User: The target is a MarR family transcriptional regulator from Actinomycetes.

Target sequence: MNAHDDGAPRQPFDALAILRDAGHPVDMLTERQRQVFAGLTRPEVELLNSIKSRLDAAADEVEGHDLKLV

Starting antibody Fv: VH: QVQLVQSGAEVKKPGASVKVSCKASGYTIIDDAMNWMRQAPGQGLEWMGWIYEYFGLTTYADKFQGRVTFTLDTSISTAYMELSRLRSDDTAVYYCARPEKSNSPYLAYWGQGTLVTVSS VL: DVVMTQSPLSLPVTLGQPASISCRSSQSVLNDRGYYFLHWYLQKPGQSPQLLIYLASNRASGVPDRFSGSGSGTDFTLKISRVEAEDVGVYYCMQTIQMPFTFGQGTKLEIK

Expert: All structures and binding outcomes here are computed predictions, not assay measurements.

User: With each chain numbered sequentially, what does heavy Asp31→Thr + heavy Phe55→Met do?

Expert: It gives a predicted gain and becomes the template. In CDR-H1, Asp31 forms a salt bridge with target Lys52 but sits near the negative target Asp56. Threonine hydrogen-bonds to that aspartate and packs against target Lys52 and Leu55, plausibly relieving repulsion. In CDR-H2, methionine keeps phenylalanine's contacts with target His24 and Phe37. Neither substitution can be credited alone.

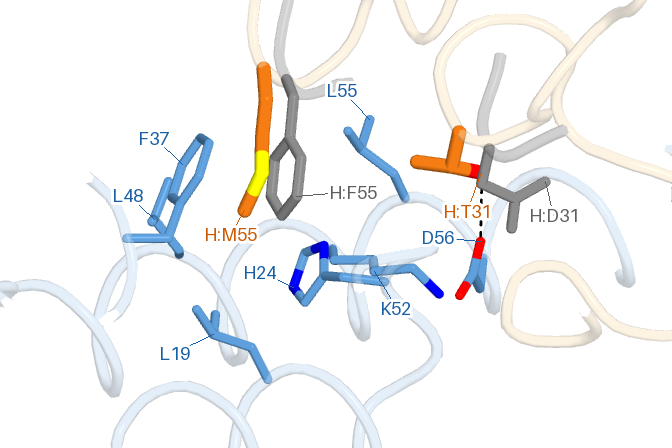
Heavy Asp31→Thr + heavy Phe55→Met, old side chains gray and new orange, with target His24, Phe37, Lys52 and Asp56 in blue. Here and below, any dashes link polar atoms that lie close in one sampled model; only those that persist from model to model count as bonds in the text.

User: What about heavy Pro105→Met + light Phe101→Met?

Expert: Predicted binding is about the same, so the template stays. Methionine in CDR-H3 rests against target Asp27 and Met28, which proline only grazes, while either residue at light 101 contacts target Met28. The added packing brings no evident benefit.

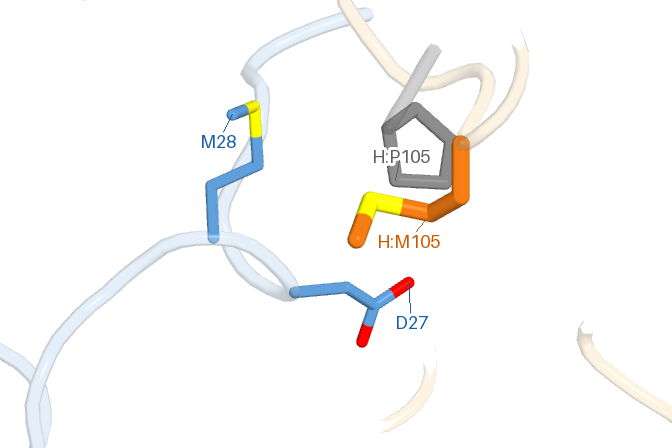
Heavy Pro105→Met beside target Asp27 and Met28.

User: And heavy Thr28→Gln + heavy Asn103→Arg?

Expert: This variant ranks level with the template and is set aside. Heavy 28 remains peripheral. In CDR-H3, arginine trades asparagine's hydrogen bonds to the backbone of target Arg20 and Gly23 for a salt bridge with target Asp21, and heavy Ser102 loses its bond to target Gly23. These changes may offset each other.

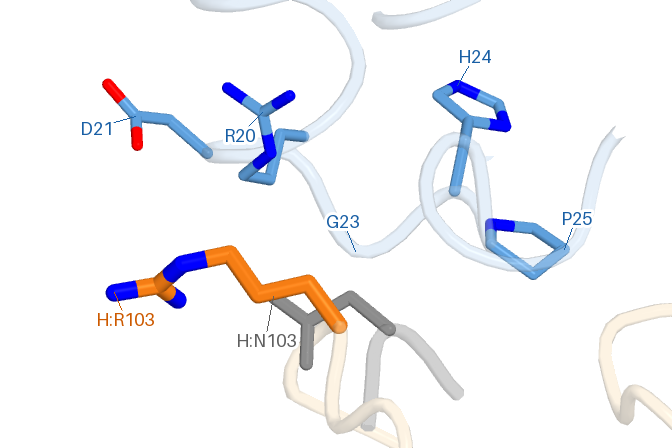
Heavy Asn103→Arg with target Arg20, Asp21 and Gly23.

User: How does light Arg33→His + light Thr96→Glu fare?

Expert: It ranks lower and is dropped. In CDR-L1, Arg33 pairs with target Asp27 and lies against target Arg20 despite their like charges. Light Thr96 skims that same aspartate, so glutamate might be repelled, but the variant cannot be placed reliably enough to tell.

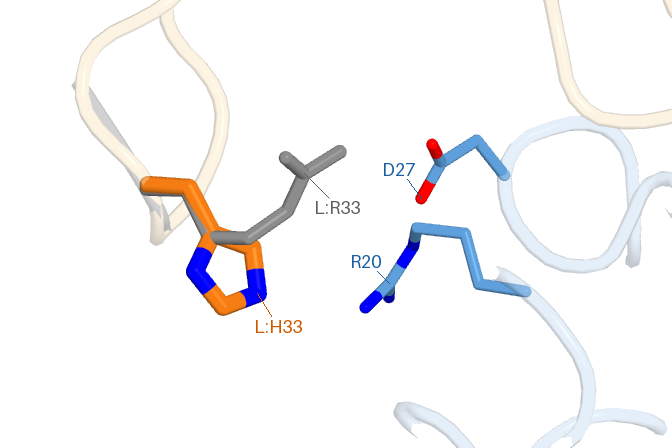
Light Arg33→His, overlaid on the template's pose, near target Arg20 and Asp27.

User: What happens with heavy Thr28→Ser + heavy Ser104→Thr?

Expert: The ranking hardly moves, and the template holds. Heavy 28 goes from faint contact with target Leu55, Asp56 and Ala59 to brushing only the alanine, while heavy 104 just reaches target Met28 either way. Both are conservative changes at the margin.

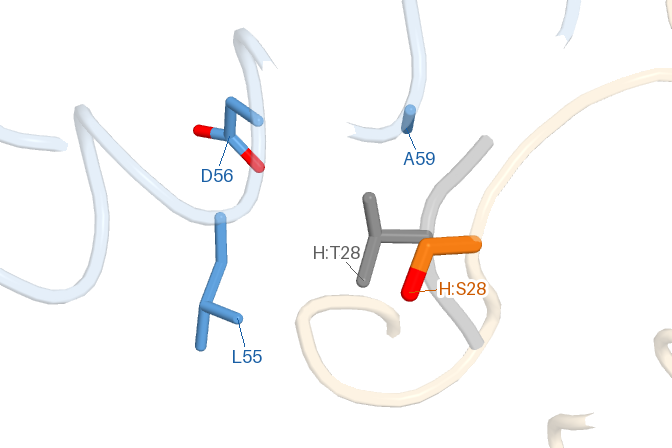
Heavy Thr28→Ser near target Leu55, Asp56 and Ala59.

User: And heavy Asn35→Phe + heavy Tyr52→Ser?

Expert: The pair is predicted to diminish binding and is not kept. Heavy Tyr52 hydrogen-bonds to target His24 and packs against it and Pro25, whereas heavy Asn35 scarcely meets target Met28. Serine may leave a gap, or phenylalanine may crowd its neighbours, though there is no dependable pose to check.

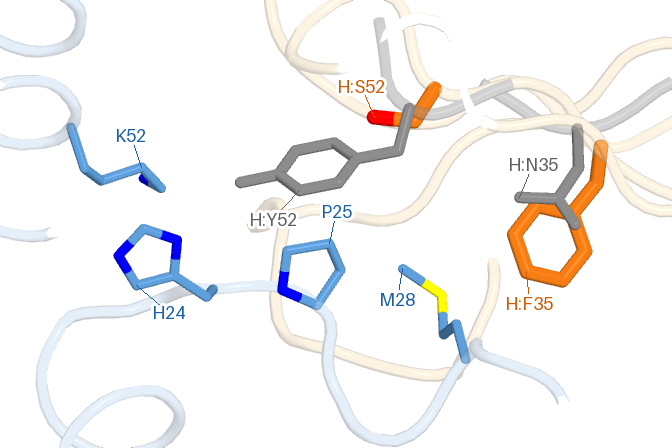
Heavy Asn35→Phe + heavy Tyr52→Ser with target His24, Pro25 and Met28.

User: What does light Arg33→Gln + light Met99→Asp do?

Expert: It leaves predicted binding essentially unchanged, and the template stands. Glutamine gives up the salt bridge to target Asp27 but hydrogen-bonds to target Arg20, with no like charge to oppose it. Light 99 stays marginal near target Thr30, and heavy Trp50 gains a bond to the backbone of target Met28. The salt bridge thus appears replaceable.

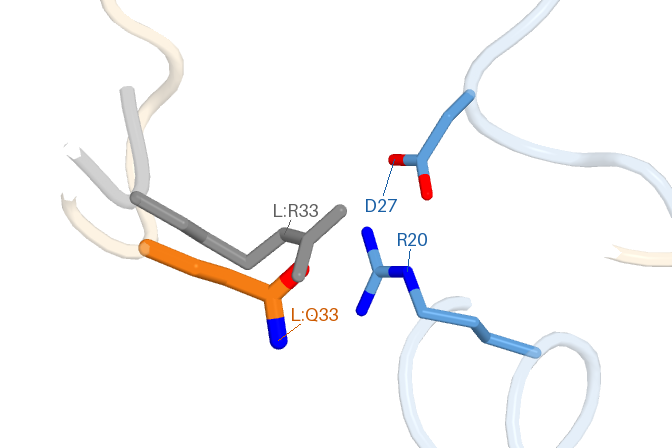
Light Arg33→Gln beside target Arg20 and Asp27.

User: How about heavy Thr28→Ala + heavy Met55→Phe?

Expert: This variant ranks higher and is the new template. Alanine, like threonine, only grazes the target, and the restored phenylalanine meets target His24 and Phe37 as methionine does. Heavy Ala33 even loses contact with target Pro25, so the contacts do not explain the result. It does suggest that the earlier gain owes more to heavy Thr31 than to methionine.

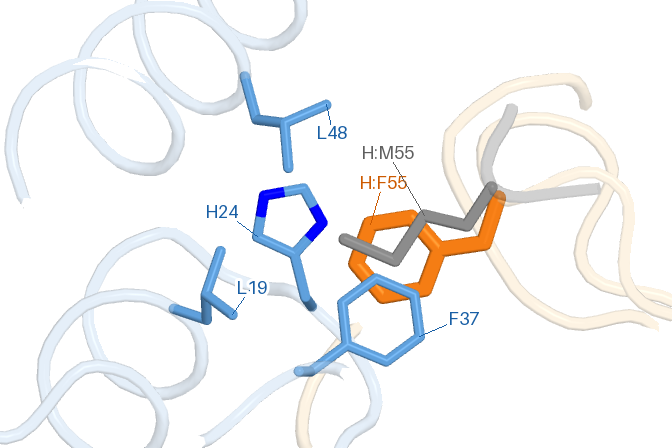
Heavy Met55→Phe among target Leu19, His24, Phe37 and Leu48.

User: And heavy Ser104→Asp + light Arg33→Glu?

Expert: A large predicted loss leaves the template in place. Heavy Ser104 has only a glancing contact with target Met28, while light Arg33 pairs with target Asp27. No reliable pose emerges, but two new negative charges near that aspartate could be repelled.

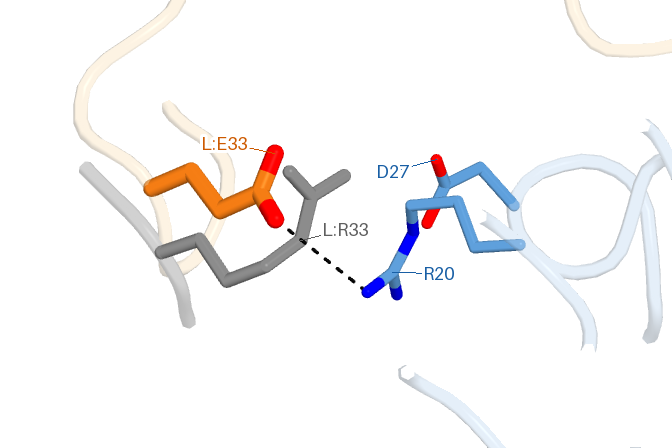
Light Arg33→Glu with target Arg20 and Asp27.

User: What comes of heavy Thr31→Tyr + heavy Tyr52→Leu?

Expert: It ranks far lower and is discarded. The substitutions remove the side chains that hydrogen-bond to target Asp56 and His24, respectively. Tyrosine may be too bulky at heavy 31, and leucine offers neither ring nor hydroxyl at heavy 52, but the new contacts cannot be modelled with confidence.

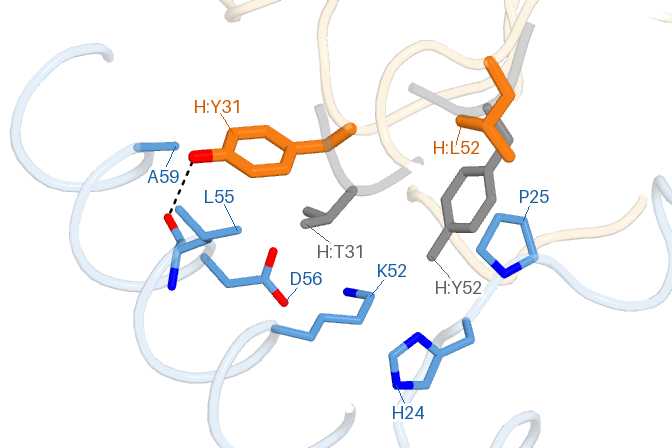
Heavy Thr31→Tyr + heavy Tyr52→Leu with target His24, Pro25, Lys52 and Asp56.

User: What about heavy Thr31→Gln + light Arg33→Lys?

Expert: The result is a predicted loss, so neither carries forward. Glutamine loses threonine's bond to target Asp56 and only brushes target Leu55. Lysine remains near the positive target Arg20 without a compensating salt bridge. Heavy Tyr54 also gives up target His24 and Leu48 while bonding to Asp56. Preserving polarity and charge seems insufficient when side-chain shape changes.

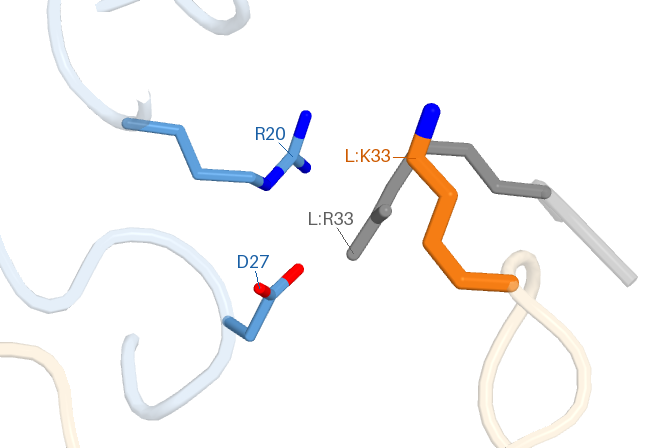
Light Arg33→Lys near target Arg20 and Asp27.

User: How does heavy Tyr54→Leu + light Met99→Pro fare?

Expert: It is predicted to boost binding greatly and becomes the template. In CDR-H2, leucine keeps tyrosine's packing against target His24, Ile51 and Lys52, while shedding its backbone hydrogen bonds and its contacts with target Leu48 and Leu55. In CDR-L3, proline settles against target Leu29 and Thr30, where methionine makes little contact. Heavy Ile30, Ala33 and Tyr52 gain packing with target Leu55, Pro25 and His24, respectively. A closer overall fit is a likely reason, though each substitution's share is unknown.

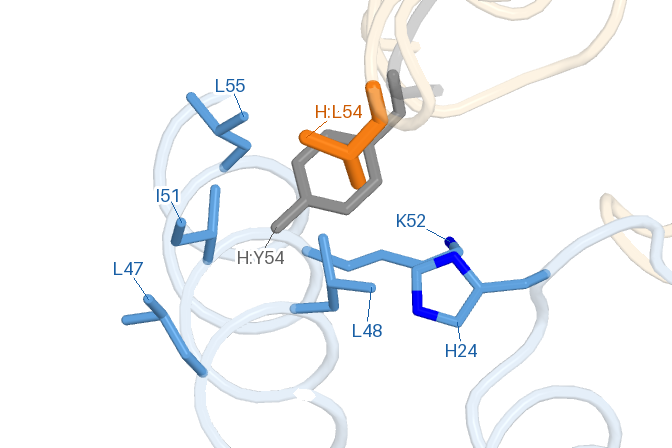
Heavy Tyr54→Leu among target His24, Leu48, Ile51, Lys52 and Leu55.

User: And heavy Tyr52→His + light Arg33→Thr?

Expert: This pair ranks much lower and is dropped. Histidine retains target Pro25 but loses tyrosine's hydrogen bond and packing with target His24, which heavy Leu54 also releases. Threonine hardly reaches target Arg20 and cannot form the salt bridge to Asp27. Both chains appear to loosen their hold.

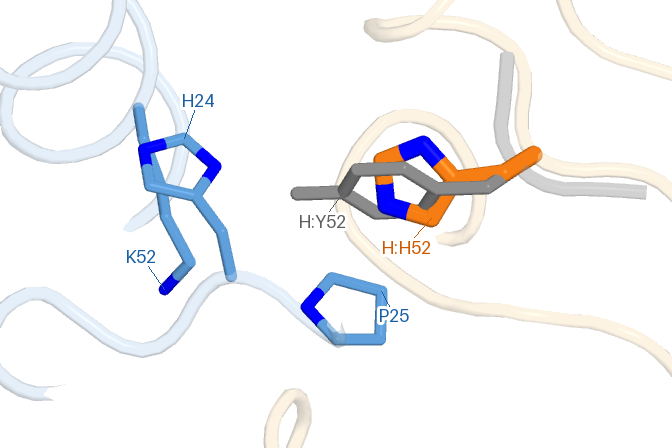
Heavy Tyr52→His beside target His24 and Pro25.

User: What does heavy Tyr52→Trp + light Thr96→Lys do?

Expert: It is predicted to diminish binding sharply, so the template stays. Tryptophan extends its packing to target Leu29 and Phe37 but loses the hydrogen bond to target His24. Lysine, like threonine, only skims target Asp27. The pose shifts and heavy Leu54 leaves target His24 and Lys52, suggesting that the larger ring gains contacts at its neighbours' expense.

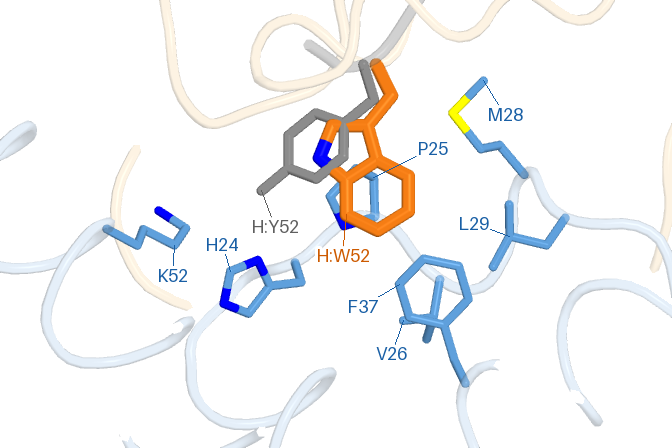
Heavy Tyr52→Trp among target His24, Pro25, Leu29 and Phe37.

User: How about heavy Gly26→Glu + heavy Leu57→Ile?

Expert: The variant roughly ties with the template, which is retained. In CDR-H2, isoleucine adds target Leu29 and Gln33 to leucine's contact with Phe37. In CDR-H1, glutamate puts a like charge near target Glu63, which glycine scarcely meets. The repulsion may cancel the extra packing, or both may matter little.

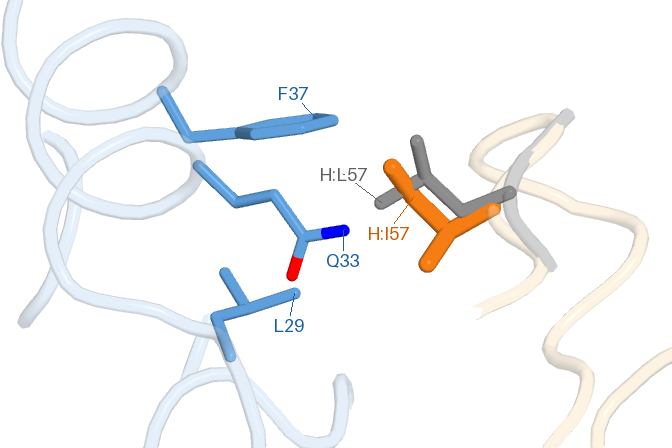
Heavy Leu57→Ile with target Leu29, Gln33 and Phe37.

User: And light Arg33→His + light Phe37→Lys?

Expert: The predicted loss is large, and neither is kept. Lysine replaces phenylalanine's packing against target Asp27 with a salt bridge, while histidine loses arginine's bridge and only grazes target Arg20. Heavy Leu54 loses target His24, and heavy Ser102 its bond to target Lys52. The relocated charge pair apparently cannot make up for these losses.

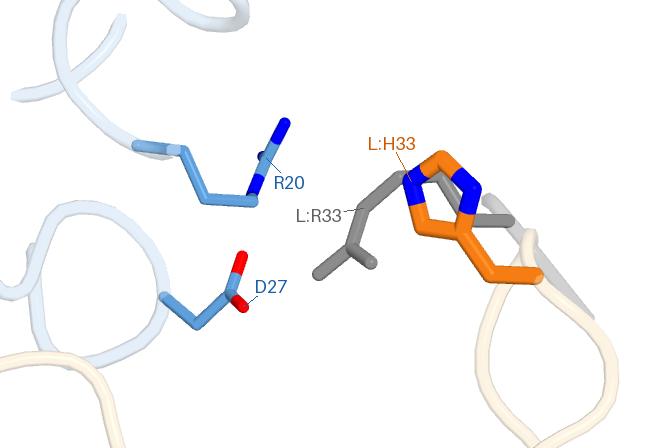
Light Arg33→His beside target Arg20 and Asp27.

User: Which design ranks highest overall?

Expert: The template carrying heavy Thr28→Ala + heavy Asp31→Thr + heavy Tyr54→Leu + light Met99→Pro. It ranks far higher than the start, and its interface is predicted with moderate confidence.

Its sequence: VH: QVQLVQSGAEVKKPGASVKVSCKASGYAIITDAMNWMRQAPGQGLEWMGWIYELFGLTTYADKFQGRVTFTLDTSISTAYMELSRLRSDDTAVYYCARPEKSNSPYLAYWGQGTLVTVSS VL: DVVMTQSPLSLPVTLGQPASISCRSSQSVLNDRGYYFLHWYLQKPGQSPQLLIYLASNRASGVPDRFSGSGSGTDFTLKISRVEAEDVGVYYCMQTIQPPFTFGQGTKLEIK

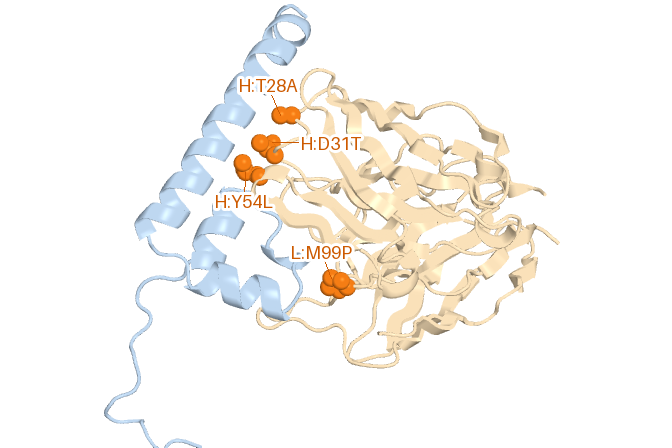
The whole complex, target pale blue and binder pale orange, with side chains that differ from the start as orange spheres.

User: What does this target want from a binder?

Expert: The predictions favor a hydrophobic CDR-H2 over target His24, Pro25, Leu29 and Phe37, built from heavy Trp50, Tyr52, Leu54, Phe55 and an aliphatic residue at 57. Light Pro99 and Phe101 extend that surface over target Met28 to Thr30, and light Phe37 covers target Asp27.

Around this core, they favor small polar side chains: neutral heavy Thr31 between target Lys52 and Asp56, and heavy Ser102 and Asn103 bonding to the target backbone at Gly23. Light 33 seems to need a side chain that makes a polar contact with target Asp27 or Arg20, as arginine and glutamine do.

The predictions argue against replacing heavy Tyr52, enlarging heavy Thr31, or adding acidic residues close to target Asp27, although paired substitutions leave each individual effect an inference. Extra contacts alone bring no dependable predicted gain, and side chains that let their neighbours stay seated appear to matter more.